A binder for this site on a bacterial acetyltransferase had to cover aromatic and aliphatic side chains while accommodating the polar and charged groups scattered among them. Burying nonpolar surface is generally favourable, but taking water away from a carboxylate or hydroxyl is costly unless a new partner replaces it.

The target sequence was: MKNNKDENYNYHEMKDYVFIGAYEGADCIGLAILTPVFNPCLFLYDLKVKCKMRGKGIGKQLIKASYQYAIANGYAGLYTVGQDNNLNACLFYLACGFEIGGLDTKIYENTKQSGKFDITFYMH

The starting binder, a nanobody, was: QVQLQESGGGLVQAGGSLRLSCAASGTSRPIRRMGWYRQAPGKERELVASIDLIGRTNYADSVKGRFTISRDNAKNTVYLQMNSLKPEDTAVYYCAVRLAIALNDDDDFDYWGQGTQVTVSS

Predicted structure:
Amino acid sequence: MKNNKDENYNYHEMKDYVFIGAYEGADCIGLAILTPVFNPCLFLYDLKVKCKMRGKGIGKQLIKASYQYAIANGYAGLYTVGQDNNLNACLFYLACGFEIGGLDTKIYENTKQSGKFDITFYMH
Amino acid sequence: QVQLQESGGGLVQAGGSLRLSCAASGTSRPIRRMGWYRQAPGKERELVASIDLIGRTNYADSVKGRFTISRDNAKNTVYLQMNSLKPEDTAVYYCAVRLAIALNDDDDFDYWGQGTQVTVSS
């Protein structure tokens, strides 16, 4: 595992994924999982912050660390997807510096999620 | 739209083996979870096995030790190796996938295949 600074973050690289952890001492209090895809940007696959640690900016710090990792490794930035039914996630992405790059109103047609939309967020 | 193409079903004698494959196409977004469900006549569809993008697996108790799920992320393809098959394994087997969305961790699947018949004769 790597620690980018004395700020509580570690990188853990597996074959197809990058794990970036936020720590309070030895305790992992947040995790970002990144994966390369067919896109110049690195995909934010997962982001978790312990329930008791939410509201303290840990998610934003994980996004910042993820972005720096992506740029340092030759990616154009980050991208991720939010759904229209999860406003809090979409507002969080905007607050972190993501910009809306696309909308897909048809992706879930003829599925159990019919009527939902995907919103594509980019950070360059 | 995501499209799922299943293959590998058929007729086999008890004790035999089959390997199911399902290739997903039509999306550039990672597939968080891929899985196999089965439905025998007169029964509800049940989970057989699932696997996520980082290789974590889940199996129904009735197939543990006999079935192995795996995936090839480069091909967006999921496999089900079925060994020591029993007549009770006879069913239509359905491929299912869940697209990756960060900050949203439900267990539902977005897309389903048309199914492939597996018939195990005694």

All structures and outcomes described here were predicted by computation, and none was measured. Residues are numbered sequentially along each chain, without an antibody numbering scheme.

The nanobody initially used all three binding loops. In CDR1, Arg29 lay against target Phe43 and Val81, hydrogen-bonded to target Tyr108 and formed a salt bridge with target Asp118. CDR2 met target Tyr17, Phe19 and Tyr45, while CDR3 placed Leu103 among target Leu47, Ala89, Phe92 and Tyr93. Each trial modified the working design, the best sequence up to that point, and only improvements were carried forward.

The first trial changed binder Tyr111 to Val, and the complex was predicted to be less tight than that of the starting design. This CDR3 tyrosine had hydrogen-bonded to the backbone of target Ile107 and rested on target Thr111. Valine lacks both the reach and the hydroxyl, a plausible cause, although the variant could not be placed reliably on the target.

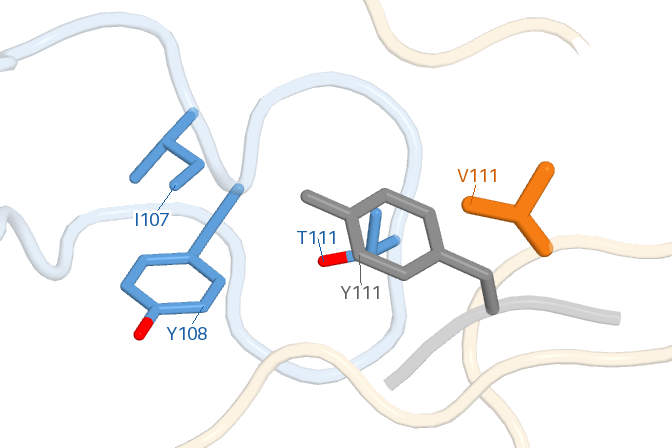
Binder Tyr111 to Val near target Ile107, Tyr108 and Thr111, with the old side chain gray, the new one orange and target residues blue. Here and below, any dashes link polar atoms that lie close in one sampled model; the description keeps to bonds found in a majority of the models.

The variant combining Ser28 to Tyr and Arg29 to His in CDR1 was expected to bind the target worse. Ser28 had only grazed the surface, whereas Arg29 had paired with target Asp118. Histidine, shorter and mostly neutral, would struggle to preserve that salt bridge, but no dependable structure emerged and the added tyrosine may also have mattered.

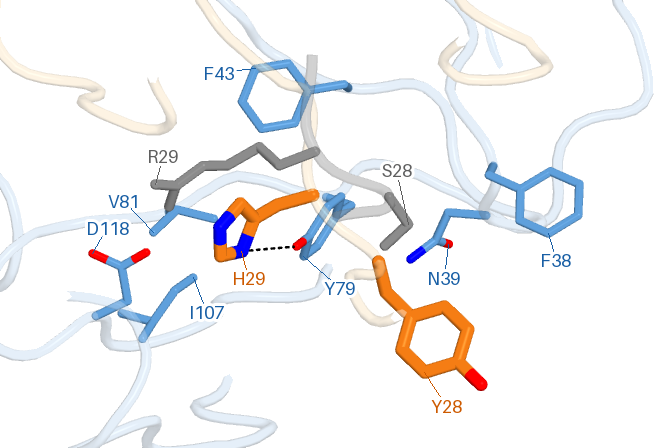
Binder Ser28 to Tyr and Arg29 to His, with target Phe38, Phe43, Val81 and Asp118.

Predicted binding after changing binder Ser28 to Tyr, Arg29 to Ile and Asp110 to Leu was weaker. Isoleucine could not reproduce the arginine's salt bridge, nor leucine the hydrogen bond from CDR3 Asp110 to target Gln113. Loss of polar pairing was therefore a reasonable explanation, though the new contacts remained uncertain.

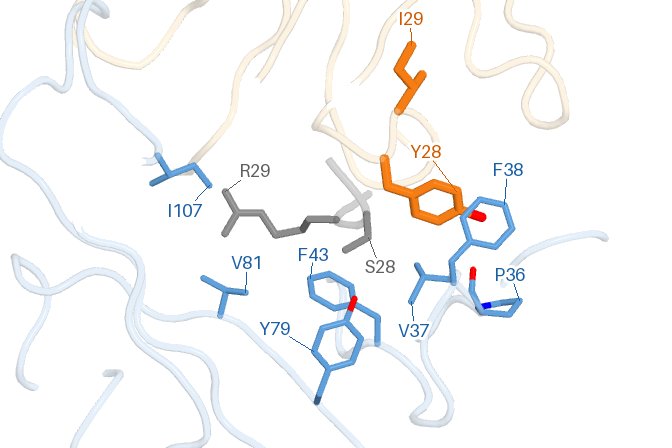
Binder Ser28 to Tyr and Arg29 to Ile, superimposed on the earlier design's pose near target Val37, Phe43 and Val81.

The binder with Ile54 to Val and Arg98 to Leu was computed to be comparable to the working design and was not retained. In CDR2, Ile54 had touched target Tyr17 and Phe19, while Arg98 in CDR3 had only brushed target Gln113. Neither replacement held a consistent contact, suggesting that the packing at position 54 was dispensable or offset in this background.

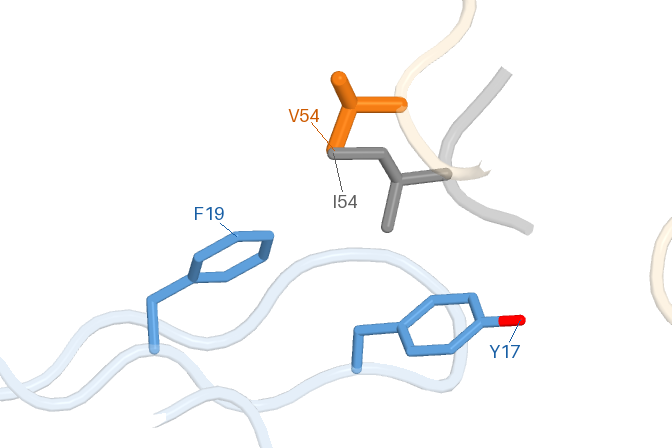
Binder Ile54 to Val beside target Tyr17 and Phe19.

With binder Arg29 to Lys and Leu53 to Val, the modelled complex was less tight. Leu53 in CDR2 had leaned on target Tyr17 and Tyr45. Both substitutions preserved chemical class but shortened the side chain, and lysine also lacks arginine's flat guanidinium group. Either could have loosened the fit, which was too poorly defined to inspect.

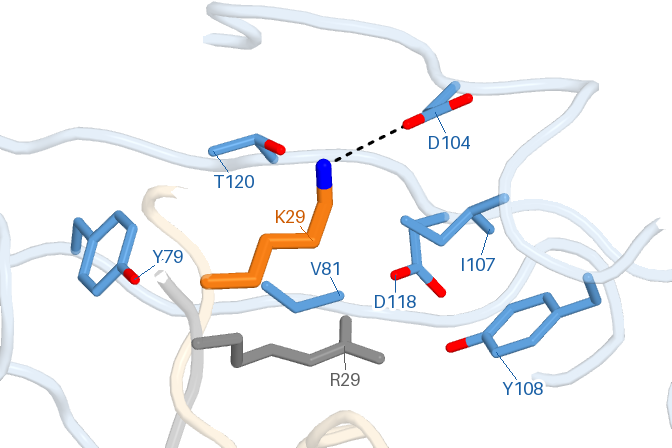
Binder Arg29 to Lys, with target Val81, Tyr108 and Asp118.

The variant carrying Arg32 to Leu in CDR1 and Ala102 to Val in CDR3 was predicted to bind worse. Arg32 had lain against target Tyr45. Ala102 had fitted against target Leu44 and Asp46, its backbone hydrogen-bonding to target Tyr93. A branched side chain may have crowded this close approach, but the pair gave no reliable structure and their effects could not be separated.

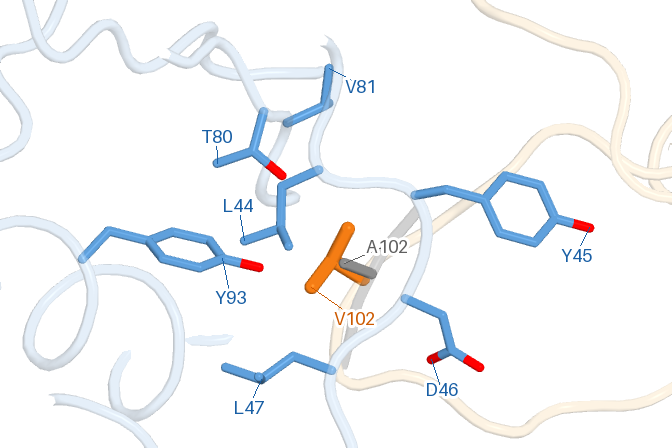
Binder Ala102 to Val among target Leu44, Asp46, Leu47 and Tyr93.

Computed binding after the substitution of binder Asn104 to Tyr was about the same, and asparagine was kept. Its hydrogen bond to target Gln83 gave way to a glancing contact between the tyrosine and target Asn86. That CDR3 bond apparently contributed little, as often happens when water can serve as an alternative partner.

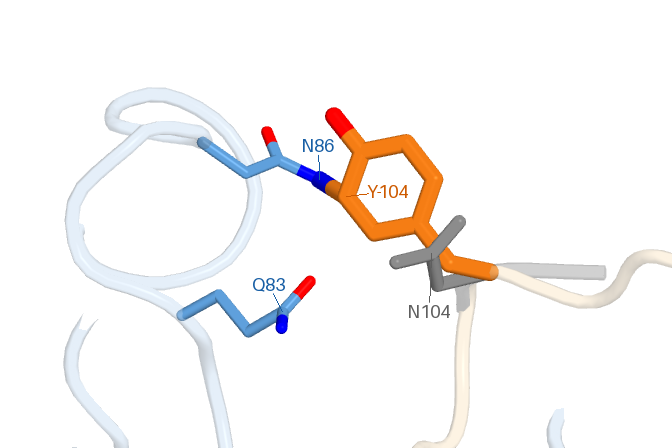
Binder Asn104 to Tyr near target Gln83 and Asn86.

The binder with Arg32 to Trp was a weaker predicted candidate than the working design. Arginine had packed against target Tyr45, and an indole might in principle have stacked there, but no convincing bound arrangement was found. The large, rigid ring may have been difficult to accommodate.

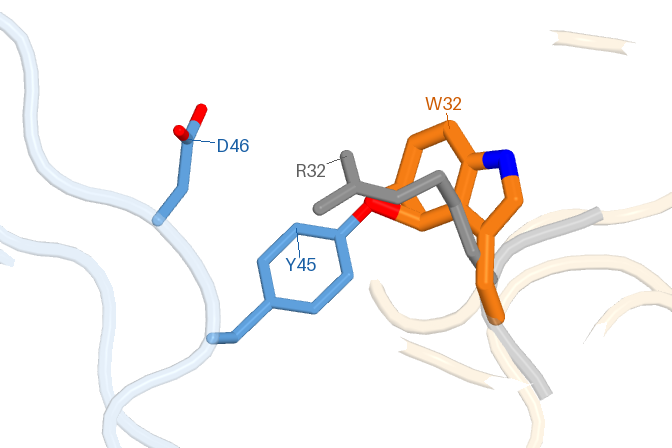
Binder Arg32 to Trp beside target Tyr45 and Asp46.

The complex formed after changing binder Arg29 to Lys and Ala100 to Val was predicted to hold less tightly. Ala100 in CDR3 had sat against target Phe43 and Tyr45, where additional methyl groups might not fit. The variant's placement was unresolved, however, and altered pairing between binder position 29 and target Asp118 was an equally possible cause.

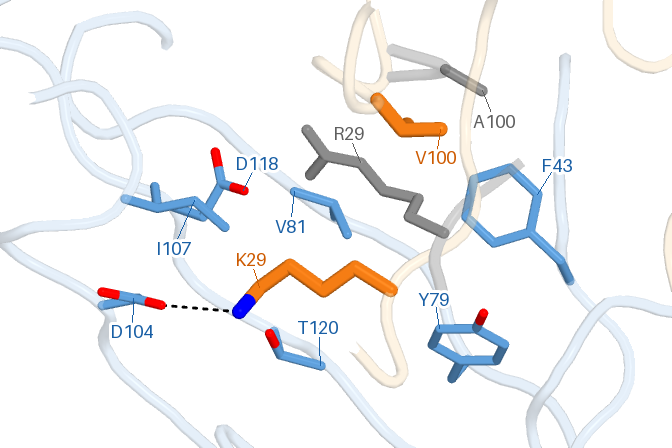
Binder Arg29 to Lys and Ala100 to Val, with target Phe43, Val81 and Asp118.

The Arg32 to Asp variant of the binder was expected to bind better and became the working design. Aspartate kept the packing against target Tyr45 and added a hydrogen bond to it, consistent with a short carboxylate suiting the phenolic hydroxyl. Elsewhere, binder Ile54 reached target Ile33, binder Ile101 met target Val81, and binder Asp106 formed a salt bridge with target Lys116. Hydrogen bonds from binder Asn104 and Asp110 to target Gln83 and Gln113, respectively, were lost, so the benefit may have involved a wider resettling of the loops.

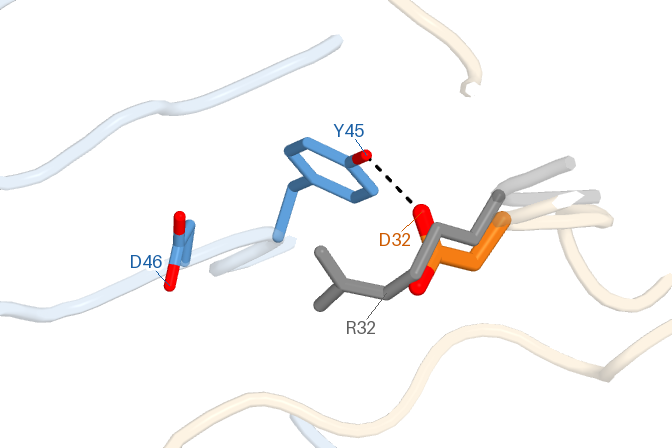
Binder Arg32 to Asp beside target Tyr45 and Asp46.

Modelled binding after Pro30 to Val in CDR1, with Leu103 to Ile and Asp107 to Thr in CDR3, was stronger, and all three were carried forward. Val30 retained target Phe43 but lost the proline's contact with target Val37. Ile103 occupied the same hydrophobic cluster as leucine and kept the backbone hydrogen bond to target Asn86, while binder position 107 made no lasting contact in either form. Binder Arg29 gained packing against target Ile107, and binder Asp110 regained its bond to target Gln113. These shifts did not identify which substitution helped.

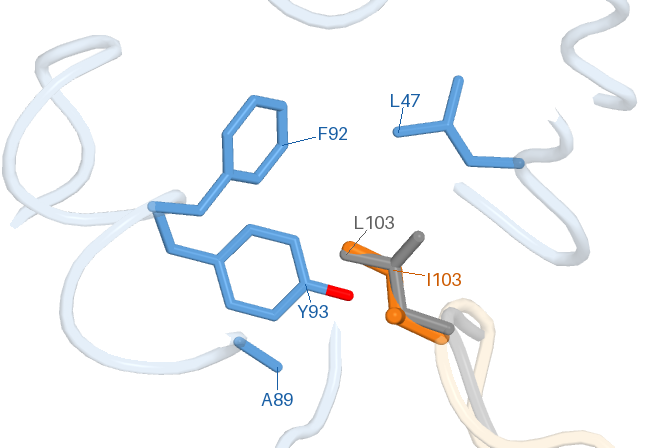
Binder Leu103 to Ile among target Leu47, Ala89, Phe92 and Tyr93.

The binder with Asp32 to Glu and Asp52 to Ser was computed to be weaker than the new working design. Glutamate still packed against and hydrogen-bonded to target Tyr45, which CDR2 position 52 only skimmed before and after. However, binder Ile54 lost target Phe19 and Ile33, and binder Ala102 lost target Asp46. The longer acid may have displaced neighbouring loops, or the serine may have altered CDR2.

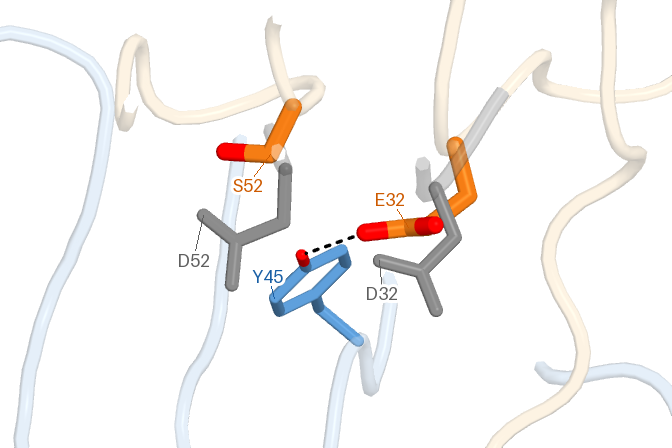
Binder Asp32 to Glu and Asp52 to Ser around target Tyr45.

The complex with binder Ile54 changed to Phe was predicted to be less tight. Phenylalanine preserved the contacts with target Tyr17, Phe19 and Ile33 and extended them to target Tyr45. The contacts alone thus did not explain the decline, although fitting a larger ring may have introduced strain.

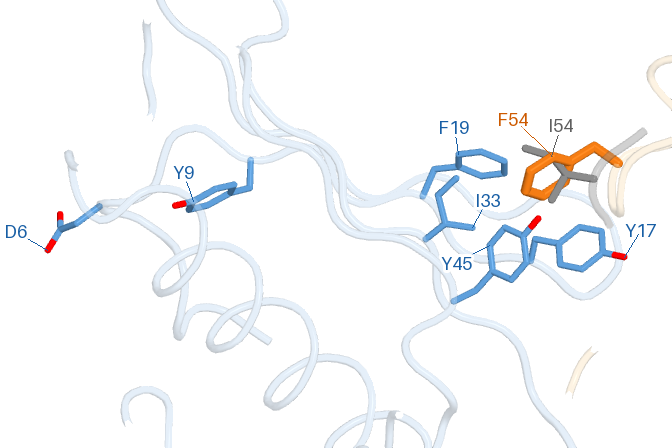
Binder Ile54 to Phe among target Tyr17, Phe19, Ile33 and Tyr45.

The variant pairing binder Arg29 to Lys with Ile54 to Ser was expected to bind far worse. Arg29 had bridged to target Asp118 while lying against target Val81 and Ile107, and Ile54 had covered a largely nonpolar patch that a small, polar serine would fill poorly. Disturbing CDR1 and CDR2 together might explain why no credible binding geometry remained.

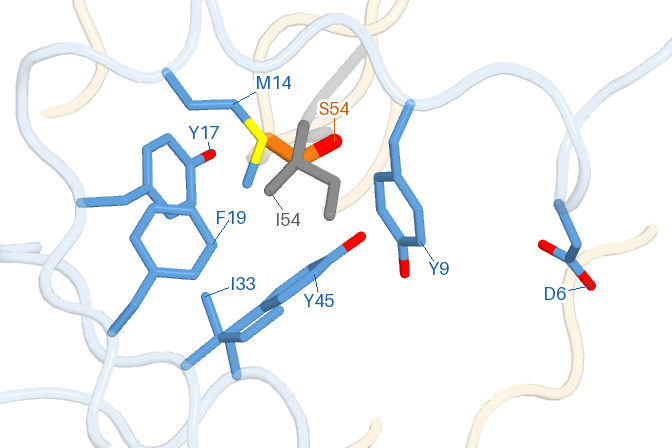
Binder Ile54 to Ser, with target Tyr17, Phe19 and Ile33.

Predicted binding after Ser28 to Asp and Arg33 to Ile, both in the binder's CDR1, was stronger, and the pair entered the working design. Neither position touched the target consistently before or after, so direct contacts offered no explanation. A change in loop conformation or the more negative net charge may have contributed.

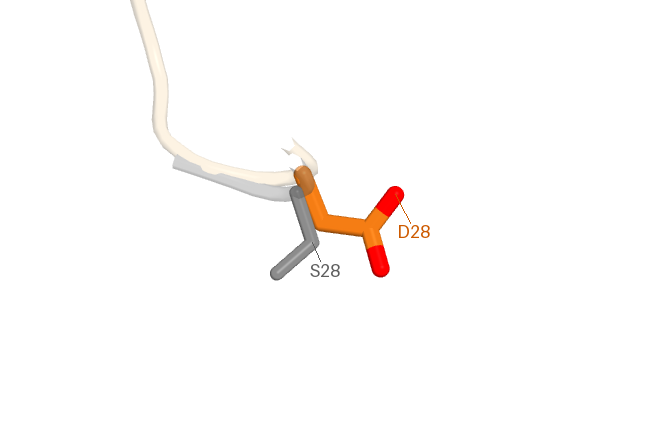
Binder Ser28 to Asp, with no target residue near enough to be drawn.

The binder with Ile101 to Arg and Asp106 to Ser in CDR3 was a comparable candidate by prediction and was not adopted. Arginine kept the isoleucine's contact with target Gln83 but exchanged packing on target Val81 for a hydrogen bond to target Tyr108. Serine lost the aspartate's by then marginal contacts with target Gln113 and Lys116, and the backbone of binder Ile103 gained a hydrogen bond to target Tyr93. Gains and losses may have roughly cancelled.

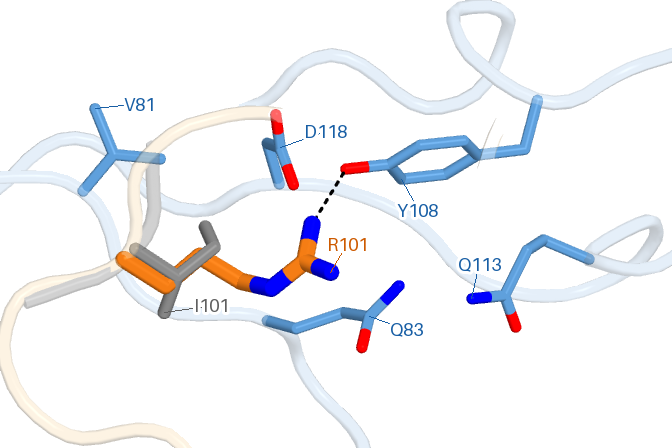
Binder Ile101 to Arg near target Val81, Gln83 and Tyr108.

With binder Val30 changed to Tyr, the modelled complex was far less tight. Valine had rested on target Phe43, as proline had before it. The tyrosine variant could not be positioned with confidence, suggesting that this part of CDR1 had room only for a compact residue.

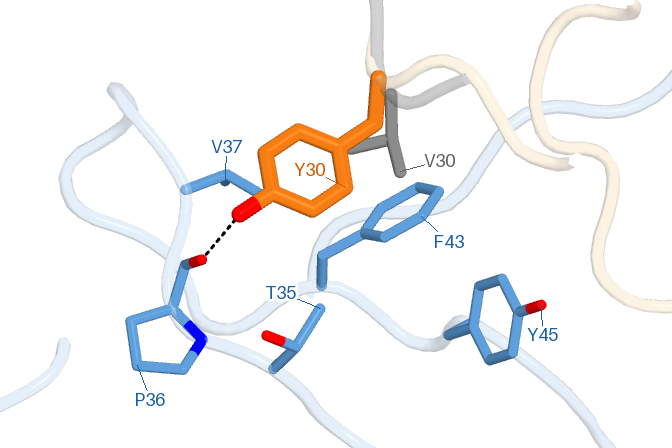
Binder Val30 to Tyr near target Val37, Phe43 and Tyr45.

The variant with Ile101 to Val and Ala102 to Trp in CDR3 was predicted to bind far worse. Ile101 had covered target Val81 and Gln83, while Ala102 had nestled against target Leu44 and Asp46, sharing a main-chain hydrogen bond with target Leu47. Tryptophan could plausibly have blocked so close an approach, although no trustworthy structure showed this and the shorter valine may have added to the loss.

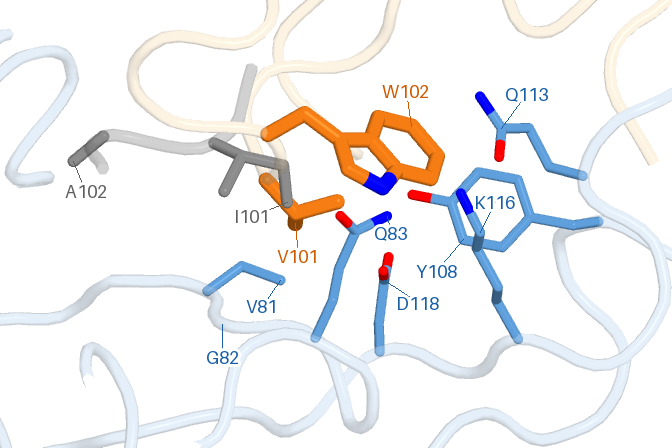
Binder Ile101 to Val and Ala102 to Trp, superimposed on the earlier design's pose near target Val81, Gln83 and Tyr108.

The best design overall carried Ser28 to Asp, Pro30 to Val, Arg32 to Asp, Arg33 to Ile, Leu103 to Ile and Asp107 to Thr. It was predicted to bind far better than the starting nanobody, with a confidently modelled interface.

Its sequence was: QVQLQESGGGLVQAGGSLRLSCAASGTDRVIDIMGWYRQAPGKERELVASIDLIGRTNYADSVKGRFTISRDNAKNTVYLQMNSLKPEDTAVYYCAVRLAIAINDDTDFDYWGQGTQVTVSS

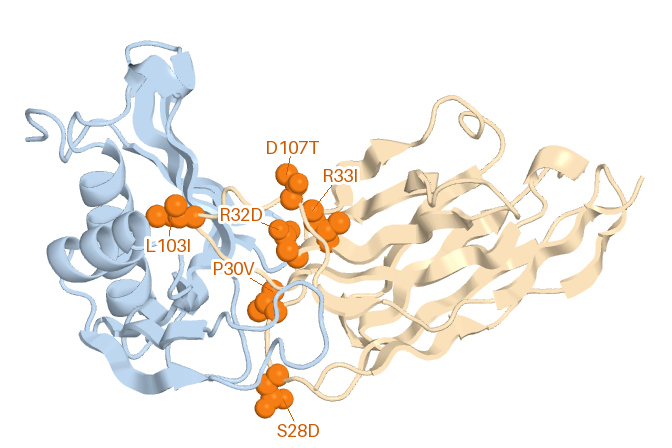
The whole final complex, with the target pale blue, the binder pale orange and the side chains that differ from the start as orange spheres.

Taken together, the predictions favoured compact nonpolar side chains supported by well-placed polar groups. In CDR3, Ala100 lay on target Phe43 and Tyr45, Ala102 met the backbone of target Leu47, and Ile103 packed beside target Phe92 and Tyr93, while Tyr111 reached the backbone of target Ile107. In CDR1, the preferred arrangement was arginine at position 29 facing target Asp118, a compact residue at 30 against target Phe43, and aspartate at 32 bonded to target Tyr45, the only gain traced to a single substitution. In CDR2, aliphatic Leu53 and Ile54 covered the aromatic patch around target Tyr17. Binder Arg56 also paired with target Asp46, although its importance was untested.

The predictions argued against large aromatic residues at binder positions 30, 32 and 54, and against reducing binder Tyr111 to valine. Every variant that replaced binder Arg29 or enlarged binder Ala100 or Ala102 also fared worse, though always alongside other substitutions. Binder positions 101 and 104 appeared more tolerant, but elsewhere the modelled site generally favoured a close fit over added bulk.